# A nanobody against a DUF59 protein, edit by edit

The target was a DUF59-containing protein from Aquificota, possibly a single domain of it.

Target sequence: MGKLISEVEILKLLKEVYDPEIPLDIVNLGLVRRIIIDDGKIEIVLTLTTPNCPLEDLITRSIINKLSKRLDGMTEVSIRFDFSKPWNTKMISEEGKEKLRSLGWKV

Starting nanobody: QLQLVESGGGLVQAGGSMRLSCAASGTSSIITMGWHRQAPGKQRELVAKISSGGIELDDSVKGRFTISRDNTKNTVYLQMNSLKVEDTAVYYCAALALNGGYKFYWGQGTQVTVSS

The predicted pose of the binder on its target:
């Protein structure tokens, strides 16, 4: 019965992780491609707004910091960046667009 | 794959010292190694980590704990001085490695108990 984190709980934690240039969390910004939970292992597949962003390390470390506070026992966490499909502003959620508009962004 | 084995925990009186060790086995490009702890009924929290970019210590242990790494043995050490009852926890070694992506690993943990 050890606590098994769900995809919903992981997404909630990822909403605490912000893009360093756009004032929006990576979930609402549409950067989360997939979350795969299998046999106590978690794989998170992400993209970035720009494929040459030097921030893979920073975003990864932020995610690990959040997850390490919420995981009991031994769980392998894998984070991979996939740029095969370029990001665009249509990937921003409606909640994300509302937040950006409140800050004066044109979305 | 990377495996982490902690050692060195046990019972110690408040004010005392203890040194934890964590050996990493396997072949991976290890970016960061460190220690987290989990006290009864609390969430796991970072204590210390070390990478090529430097050392990070939680504010609660600054001046009392020291982290160091022996890269020739892929071993990280946590020297804990001036121990307090509040330091009682299971201490977990952790490592961030690059192996076809970023992979985060945890050890099985070692109990540290500080008695008053």

Residues are numbered sequentially along each chain, without an antibody scheme. All structures were modeled, and every statement about binding is a prediction drawn from them, not a measurement.

The starting nanobody laid CDR3 along a target strand, with backbone hydrogen bonds from Tyr102 to target Ile79 and from Phe104 to target Val77. Their rings reached target Thr60 and Ile64, respectively, on a neighboring helix. Binder Lys103 and Tyr105 rested against the strand, and Trp106 against the loop preceding it. Binder Thr32 and Gln38 added hydrogen bonds to target Arg61 and Asp72.

## Candidate 1

With p.Gly101Thr and p.Tyr102Asn in CDR3, predicted binding was weaker than for the start. The model could not place this candidate reliably. Losing the ring that lay against target Thr60 and Phe81 was a plausible cause, although replacing the flexible glycine may also have mattered.

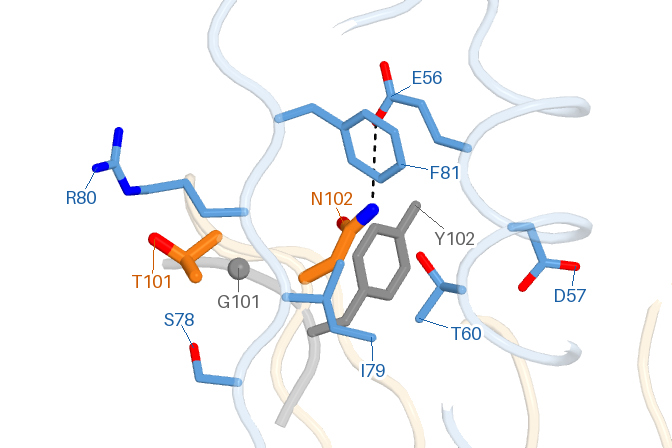
Edits p.Gly101Thr and p.Tyr102Asn near target Thr60, Ile79 and Phe81, with old side chains gray, new ones orange and target residues blue. Throughout, dashed lines are the polar contacts of just the one model drawn; the discussion ignores those that don't recur across predictions.

## Candidate 2

The CDR3 edit p.Lys103His improved predicted binding and gave a new running best. Lysine had simply leaned on target Ser78, whereas histidine hydrogen-bonded to both Ser78 and Glu76. A compact ring able to donate and accept hydrogen bonds seemed to suit this polar side of the strand.

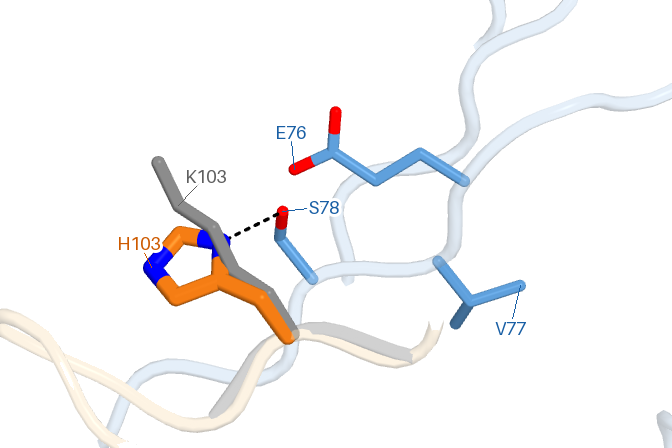
Edit p.Lys103His beside target Glu76, Val77 and Ser78.

## Candidate 3

Combining p.Tyr102Met with p.Phe104Val made the nanobody far less likely to bind, by the model. No convincing arrangement emerged. Both replacements were hydrophobic, so greasiness alone apparently could not substitute for the rings covering target Thr60, Phe81, Ile64 and Leu71.

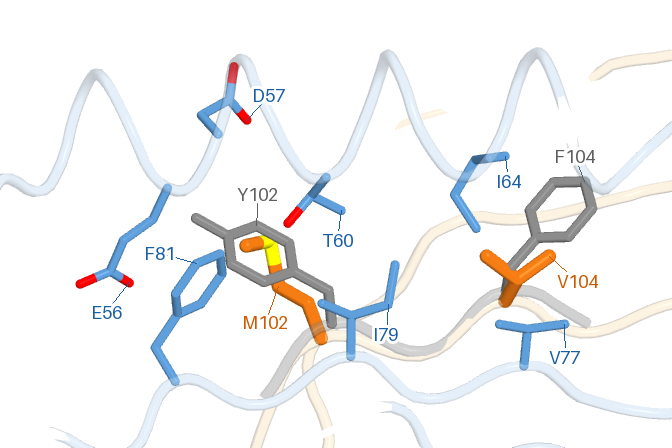
Edits p.Tyr102Met and p.Phe104Val, laid onto the earlier pose, near target Thr60, Ile64 and Phe81.

## Candidate 4

The candidate carrying p.Ile31Leu in CDR1 and p.Tyr105Ala in CDR3 was expected to be a stronger binder, and both edits were kept. Leu31 only grazed the target helix, much as isoleucine had, and Ala105 still touched target Glu76. Binder Trp106 gained a backbone hydrogen bond with target Thr75, while binder Lys49 no longer sat near the like charge of target Arg61. Either shift could have helped, and neither edit could be credited alone.

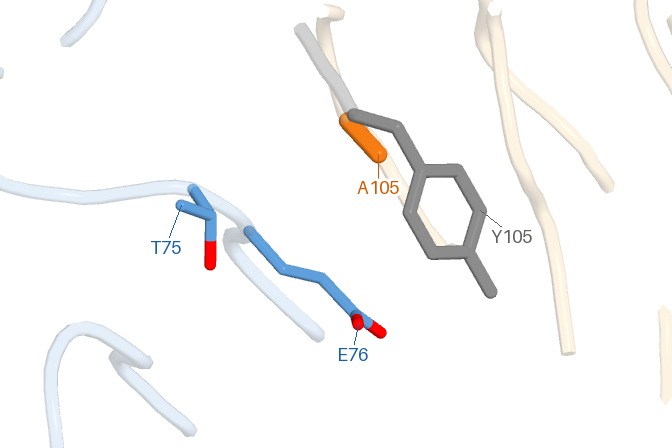
Edit p.Tyr105Ala beside target Thr75 and Glu76.

## Candidate 5

After p.Phe104Leu, predicted binding was essentially unchanged, so phenylalanine stayed. Leucine preserved the contact with target Ile64 and the backbone bond to Val77, while trading side-chain contact with Ser68 for Val77. A branched hydrophobic residue appeared adequate between helix and strand.

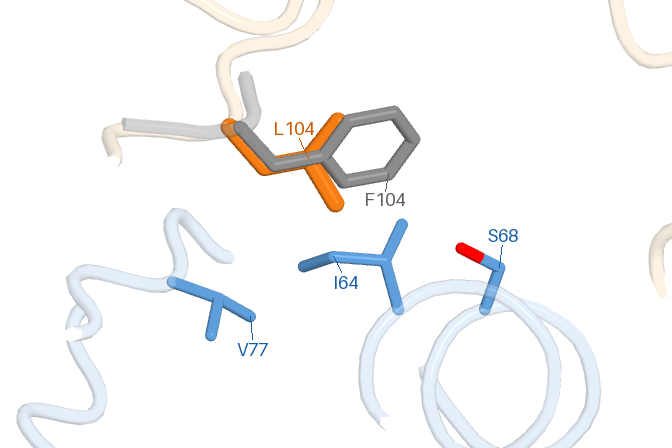
Edit p.Phe104Leu among target Ile64, Ser68 and Val77.

## Candidate 6

The CDR3 pair p.Leu96Phe and p.Tyr102Ala greatly reduced predicted binding. In the running best, Leu96 met target Arg61, and Tyr102 spanned target Glu56, Asp57, Thr60, Ile79 and Phe81. The candidate had no dependable placement, probably because alanine could not fill that space, though extra bulk at 96 may have contributed.

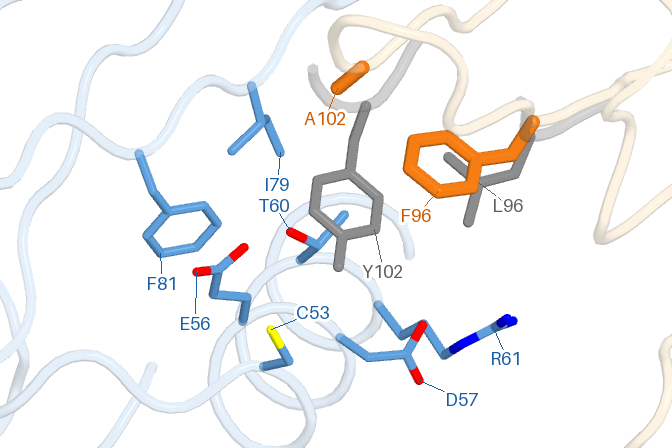
Edits p.Leu96Phe and p.Tyr102Ala, superimposed on the earlier pose, near target Asp57, Thr60, Arg61 and Phe81.

## Candidate 7

With p.Phe104Met alone, the candidate was far inferior by the score. Methionine still reached target Ile64 and kept the backbone bond to Val77, but lost Ser68. Hydrogen bonds to target Asp72 and Glu76 disappeared as others formed with the target's loop. A flexible chain may have filled the site less well than phenylalanine or leucine, but the contacts did not explain so large a drop.

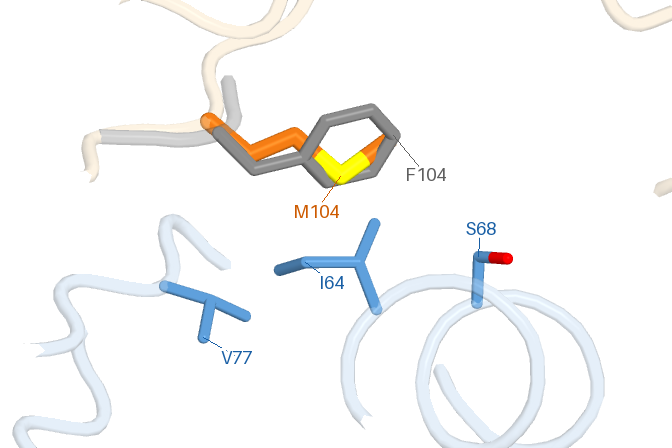
Edit p.Phe104Met among target Ile64, Ser68 and Val77.

## Candidate 8

The edit p.Leu31Met left predicted binding about the same and was not retained. Both side chains merely brushed target Asp57 and Arg61, consistent with a peripheral position where hydrophobic shape mattered little.

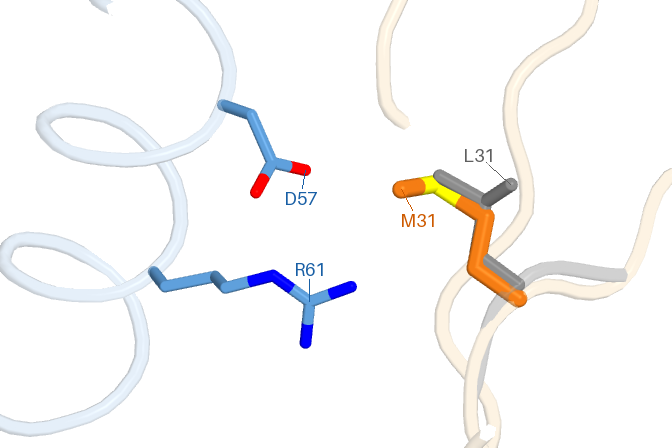
Edit p.Leu31Met near target Asp57 and Arg61.

## Candidate 9

With p.Thr32Asp in CDR1, predicted binding was stronger, and this became the running best. The hydrogen bond to target Arg61 became a salt bridge. Binder Leu96 also gained contact with target Thr60, and Tyr102 a hydrogen bond to target Asp57. This closer engagement of the helix apparently outweighed lost hydrogen bonds to target Asp72 and Glu76.

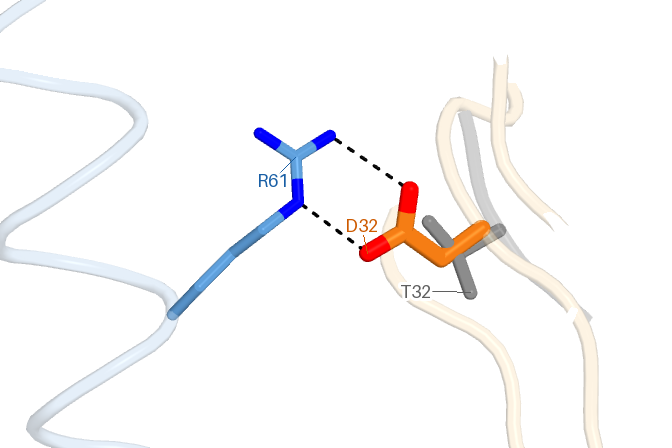
Edit p.Thr32Asp beside target Arg61.

## Candidate 10

Together, p.Leu57Tyr in CDR2 and p.Phe104Tyr were about level with the running best by the score, and neither was kept. Binder position 57 made no persistent target contact with either residue. Tyr104 retained target Ile64 and the Val77 backbone bond and also reached Leu71, suggesting room for the added hydroxyl.

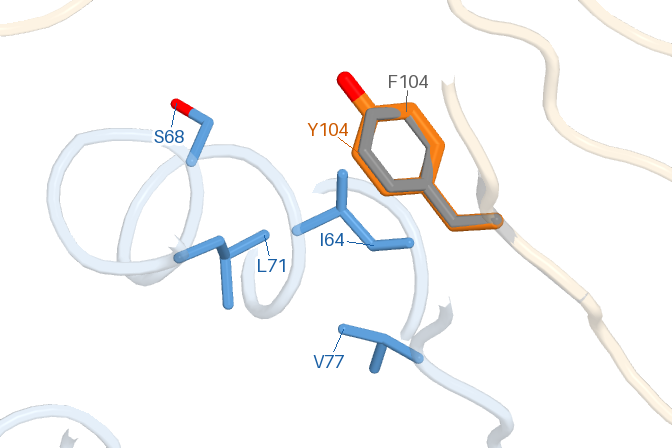
Edit p.Phe104Tyr among target Ile64, Ser68, Leu71 and Val77.

## Candidate 11

The combination of p.Asp32Glu and p.His103Asn was expected to be a weaker binder. Glu32 still paired with target Arg61, and Asn103 hydrogen-bonded to target Glu76 as well as Ser78. However, binder Leu96 lost target Thr60, and Tyr102 lost a hydrogen bond to target Asp57. The longer acid may have shifted the fit against the helix, though it was not tested alone.

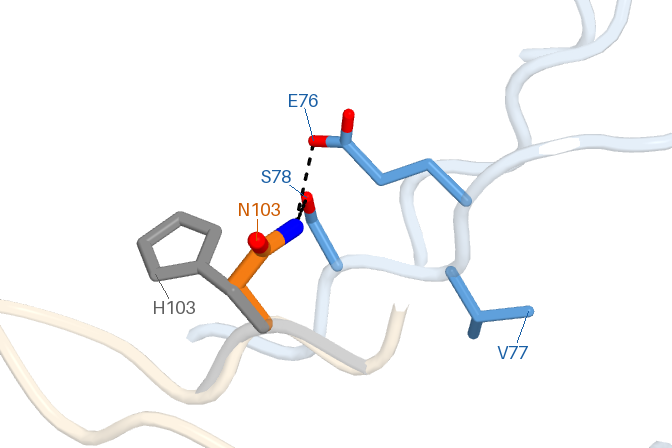
Edit p.His103Asn beside target Glu76, Val77 and Ser78.

## Candidate 12

Introducing p.Tyr102Asn and p.Phe104Gln made predicted binding much weaker. The model found no trustworthy binding mode. Polar amides were presumably poor replacements for rings that had covered target Ile64, Ile79 and Phe81.

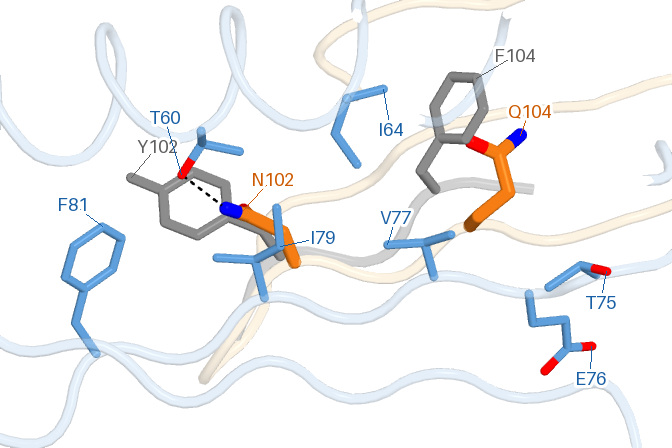
Edits p.Tyr102Asn and p.Phe104Gln near target Thr60, Ile64, Val77, Ile79 and Phe81.

## Candidate 13

The edit p.Leu31Asp made the nanobody less likely to bind, by the model. Aspartate formed a salt bridge with target Arg61, which leucine had only skimmed. Yet binder Leu96 lost target Thr60, and Tyr102 lost both a hydrogen bond to target Asp57 and its packing against Ile79. A second acid beside binder Asp32 may have disturbed a better arrangement.

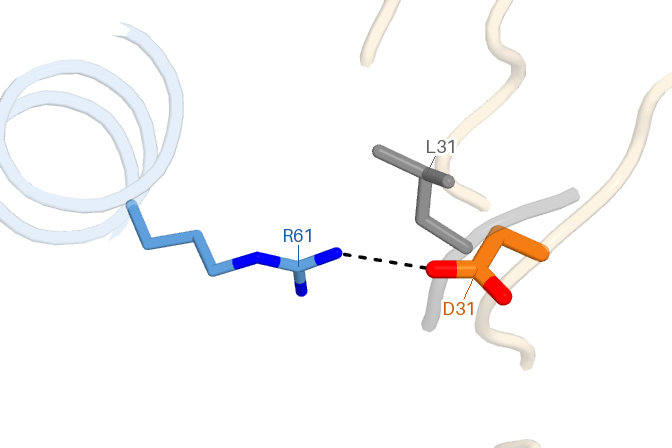
Edit p.Leu31Asp beside target Arg61.

## Candidate 14

With p.Leu96Val and p.His103Asp, predicted binding was sharply reduced. The complex could not be modeled with confidence. Valine may have been too short to reach target Thr60, while aspartate would have replaced the partner of target Ser78 with a negative charge near Glu76.

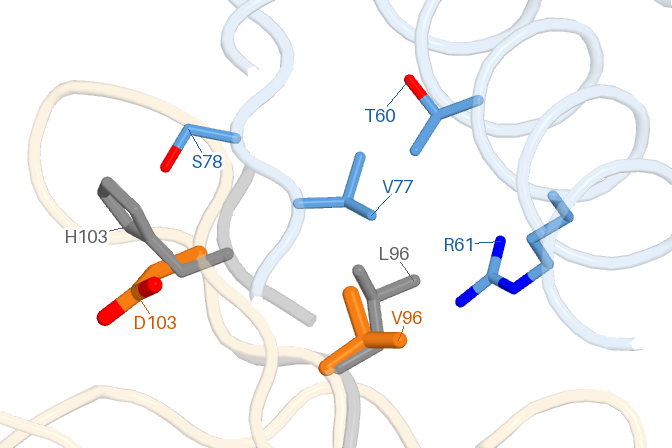
Edits p.Leu96Val and p.His103Asp, laid onto the earlier pose, near target Thr60, Arg61 and Ser78.

## Candidate 15

Pairing p.Gly101Leu with p.His103Thr left predicted binding roughly unchanged, and the running best stood. Leu101 gained contact with target Ser78 and Arg80, while Thr103 rested against target Glu76 without histidine's hydrogen bond to Ser78. The gains and losses may have canceled.

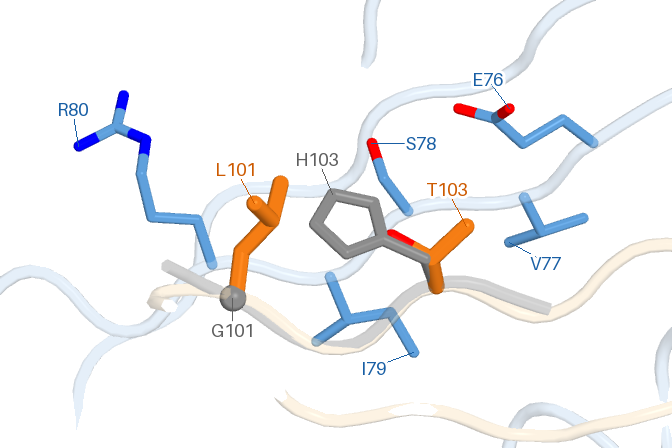
Edits p.Gly101Leu and p.His103Thr along target Glu76, Ser78 and Arg80.

## Candidate 16

The candidate with p.Leu57Tyr and p.Ala105Tyr was superior by the score, and both edits were carried forward. The restored Tyr105 lay against target Glu76, which alanine by then scarcely reached. Binder His103 switched its hydrogen bond from target Ser78 to Glu76, and Trp106 exchanged target Ser68 for Met74. Binder Tyr57 made no lasting target contact, so the visible changes clustered around 105, but the two effects were not separated.

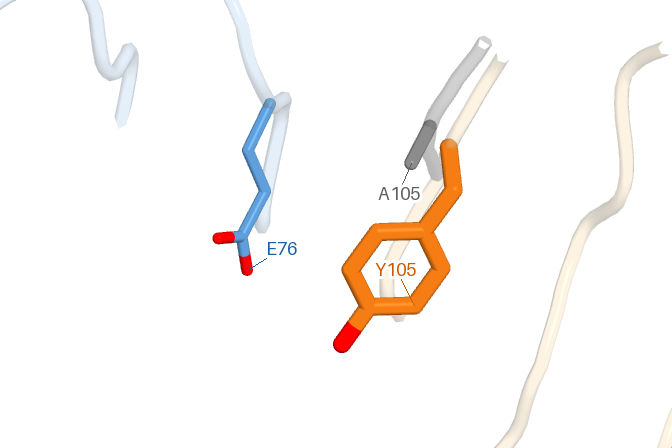
Edit p.Ala105Tyr beside target Glu76.

## Candidate 17

With p.His103Asn and p.Phe104Leu, the nanobody was expected to bind about as well as the running best, which stayed in place. Asn103 hydrogen-bonded to target Ser78 instead of Glu76, and Leu104 maintained contact with target Ile64 and the Val77 backbone bond. Each seemed to preserve its position's role, one polar and one hydrophobic.

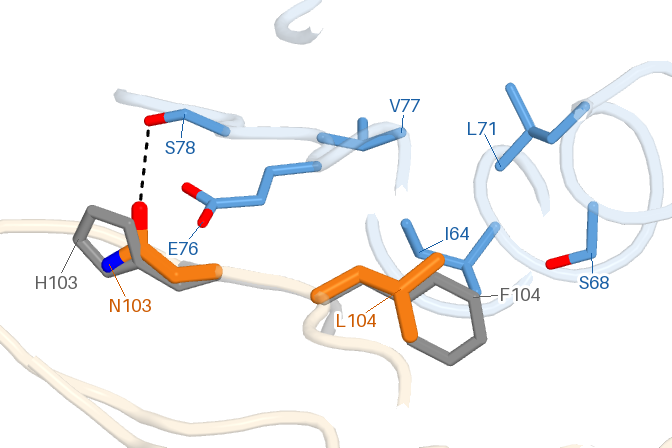
Edits p.His103Asn and p.Phe104Leu near target Ile64, Glu76, Val77 and Ser78.

## Candidate 18

On its own, p.Tyr102Leu made predicted binding far weaker. No reliable placement remained. Leucine offered neither the broad ring that had bridged target Thr60 and Phe81 nor a hydroxyl for target Asp57, and this single edit showed how much the modeled interface depended on tyrosine.

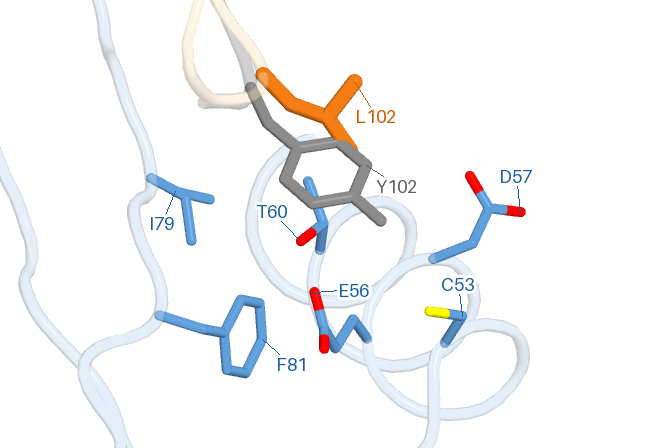
Edit p.Tyr102Leu among target Glu56, Asp57, Thr60, Ile79 and Phe81.

## The overall best and what the target wants

Candidate 16 was the overall best, with a confidently modeled interface and much stronger predicted binding than the start. It differed from the start by p.Ile31Leu, p.Thr32Asp, p.Leu57Tyr and p.Lys103His.

Final nanobody: QLQLVESGGGLVQAGGSMRLSCAASGTSSILDMGWHRQAPGKQRELVAKISSGGIEYDDSVKGRFTISRDNTKNTVYLQMNSLKVEDTAVYYCAALALNGGYHFYWGQGTQVTVSS

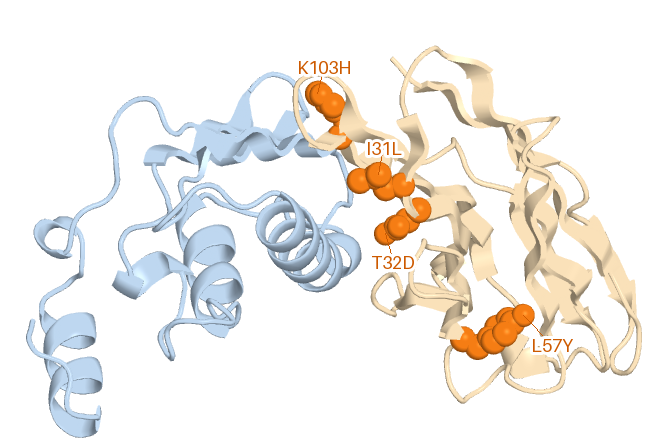
The final complex, with the target pale blue, the binder pale orange and side chains that differ from the start as orange spheres.

The predictions favored a CDR3 paired through its backbone with target Val77 and Ile79 and anchored by Tyr102. Every candidate lacking that tyrosine lost its reliable placement. Binder position 104 suited a sizable hydrophobic side chain against target Ile64, with phenylalanine, leucine or, in a paired edit, tyrosine faring similarly. Binder Leu96 met target Thr60, and Trp106 covered the target's loop around Met74.

Around that core, the predictions favored aspartate at binder position 32, facing target Arg61, and histidine at 103, facing target Glu76 and Ser78, where asparagine and threonine were tolerated in some combinations. Position 105 was less clear-cut, since both removing and restoring tyrosine accompanied gains.

By the model, the things to avoid were replacing Tyr102, using methionine at 104 and adding a second acid at 31. Glutamate at 32, valine at 96 and aspartate at 103 were also suspect, though each appeared only alongside another edit.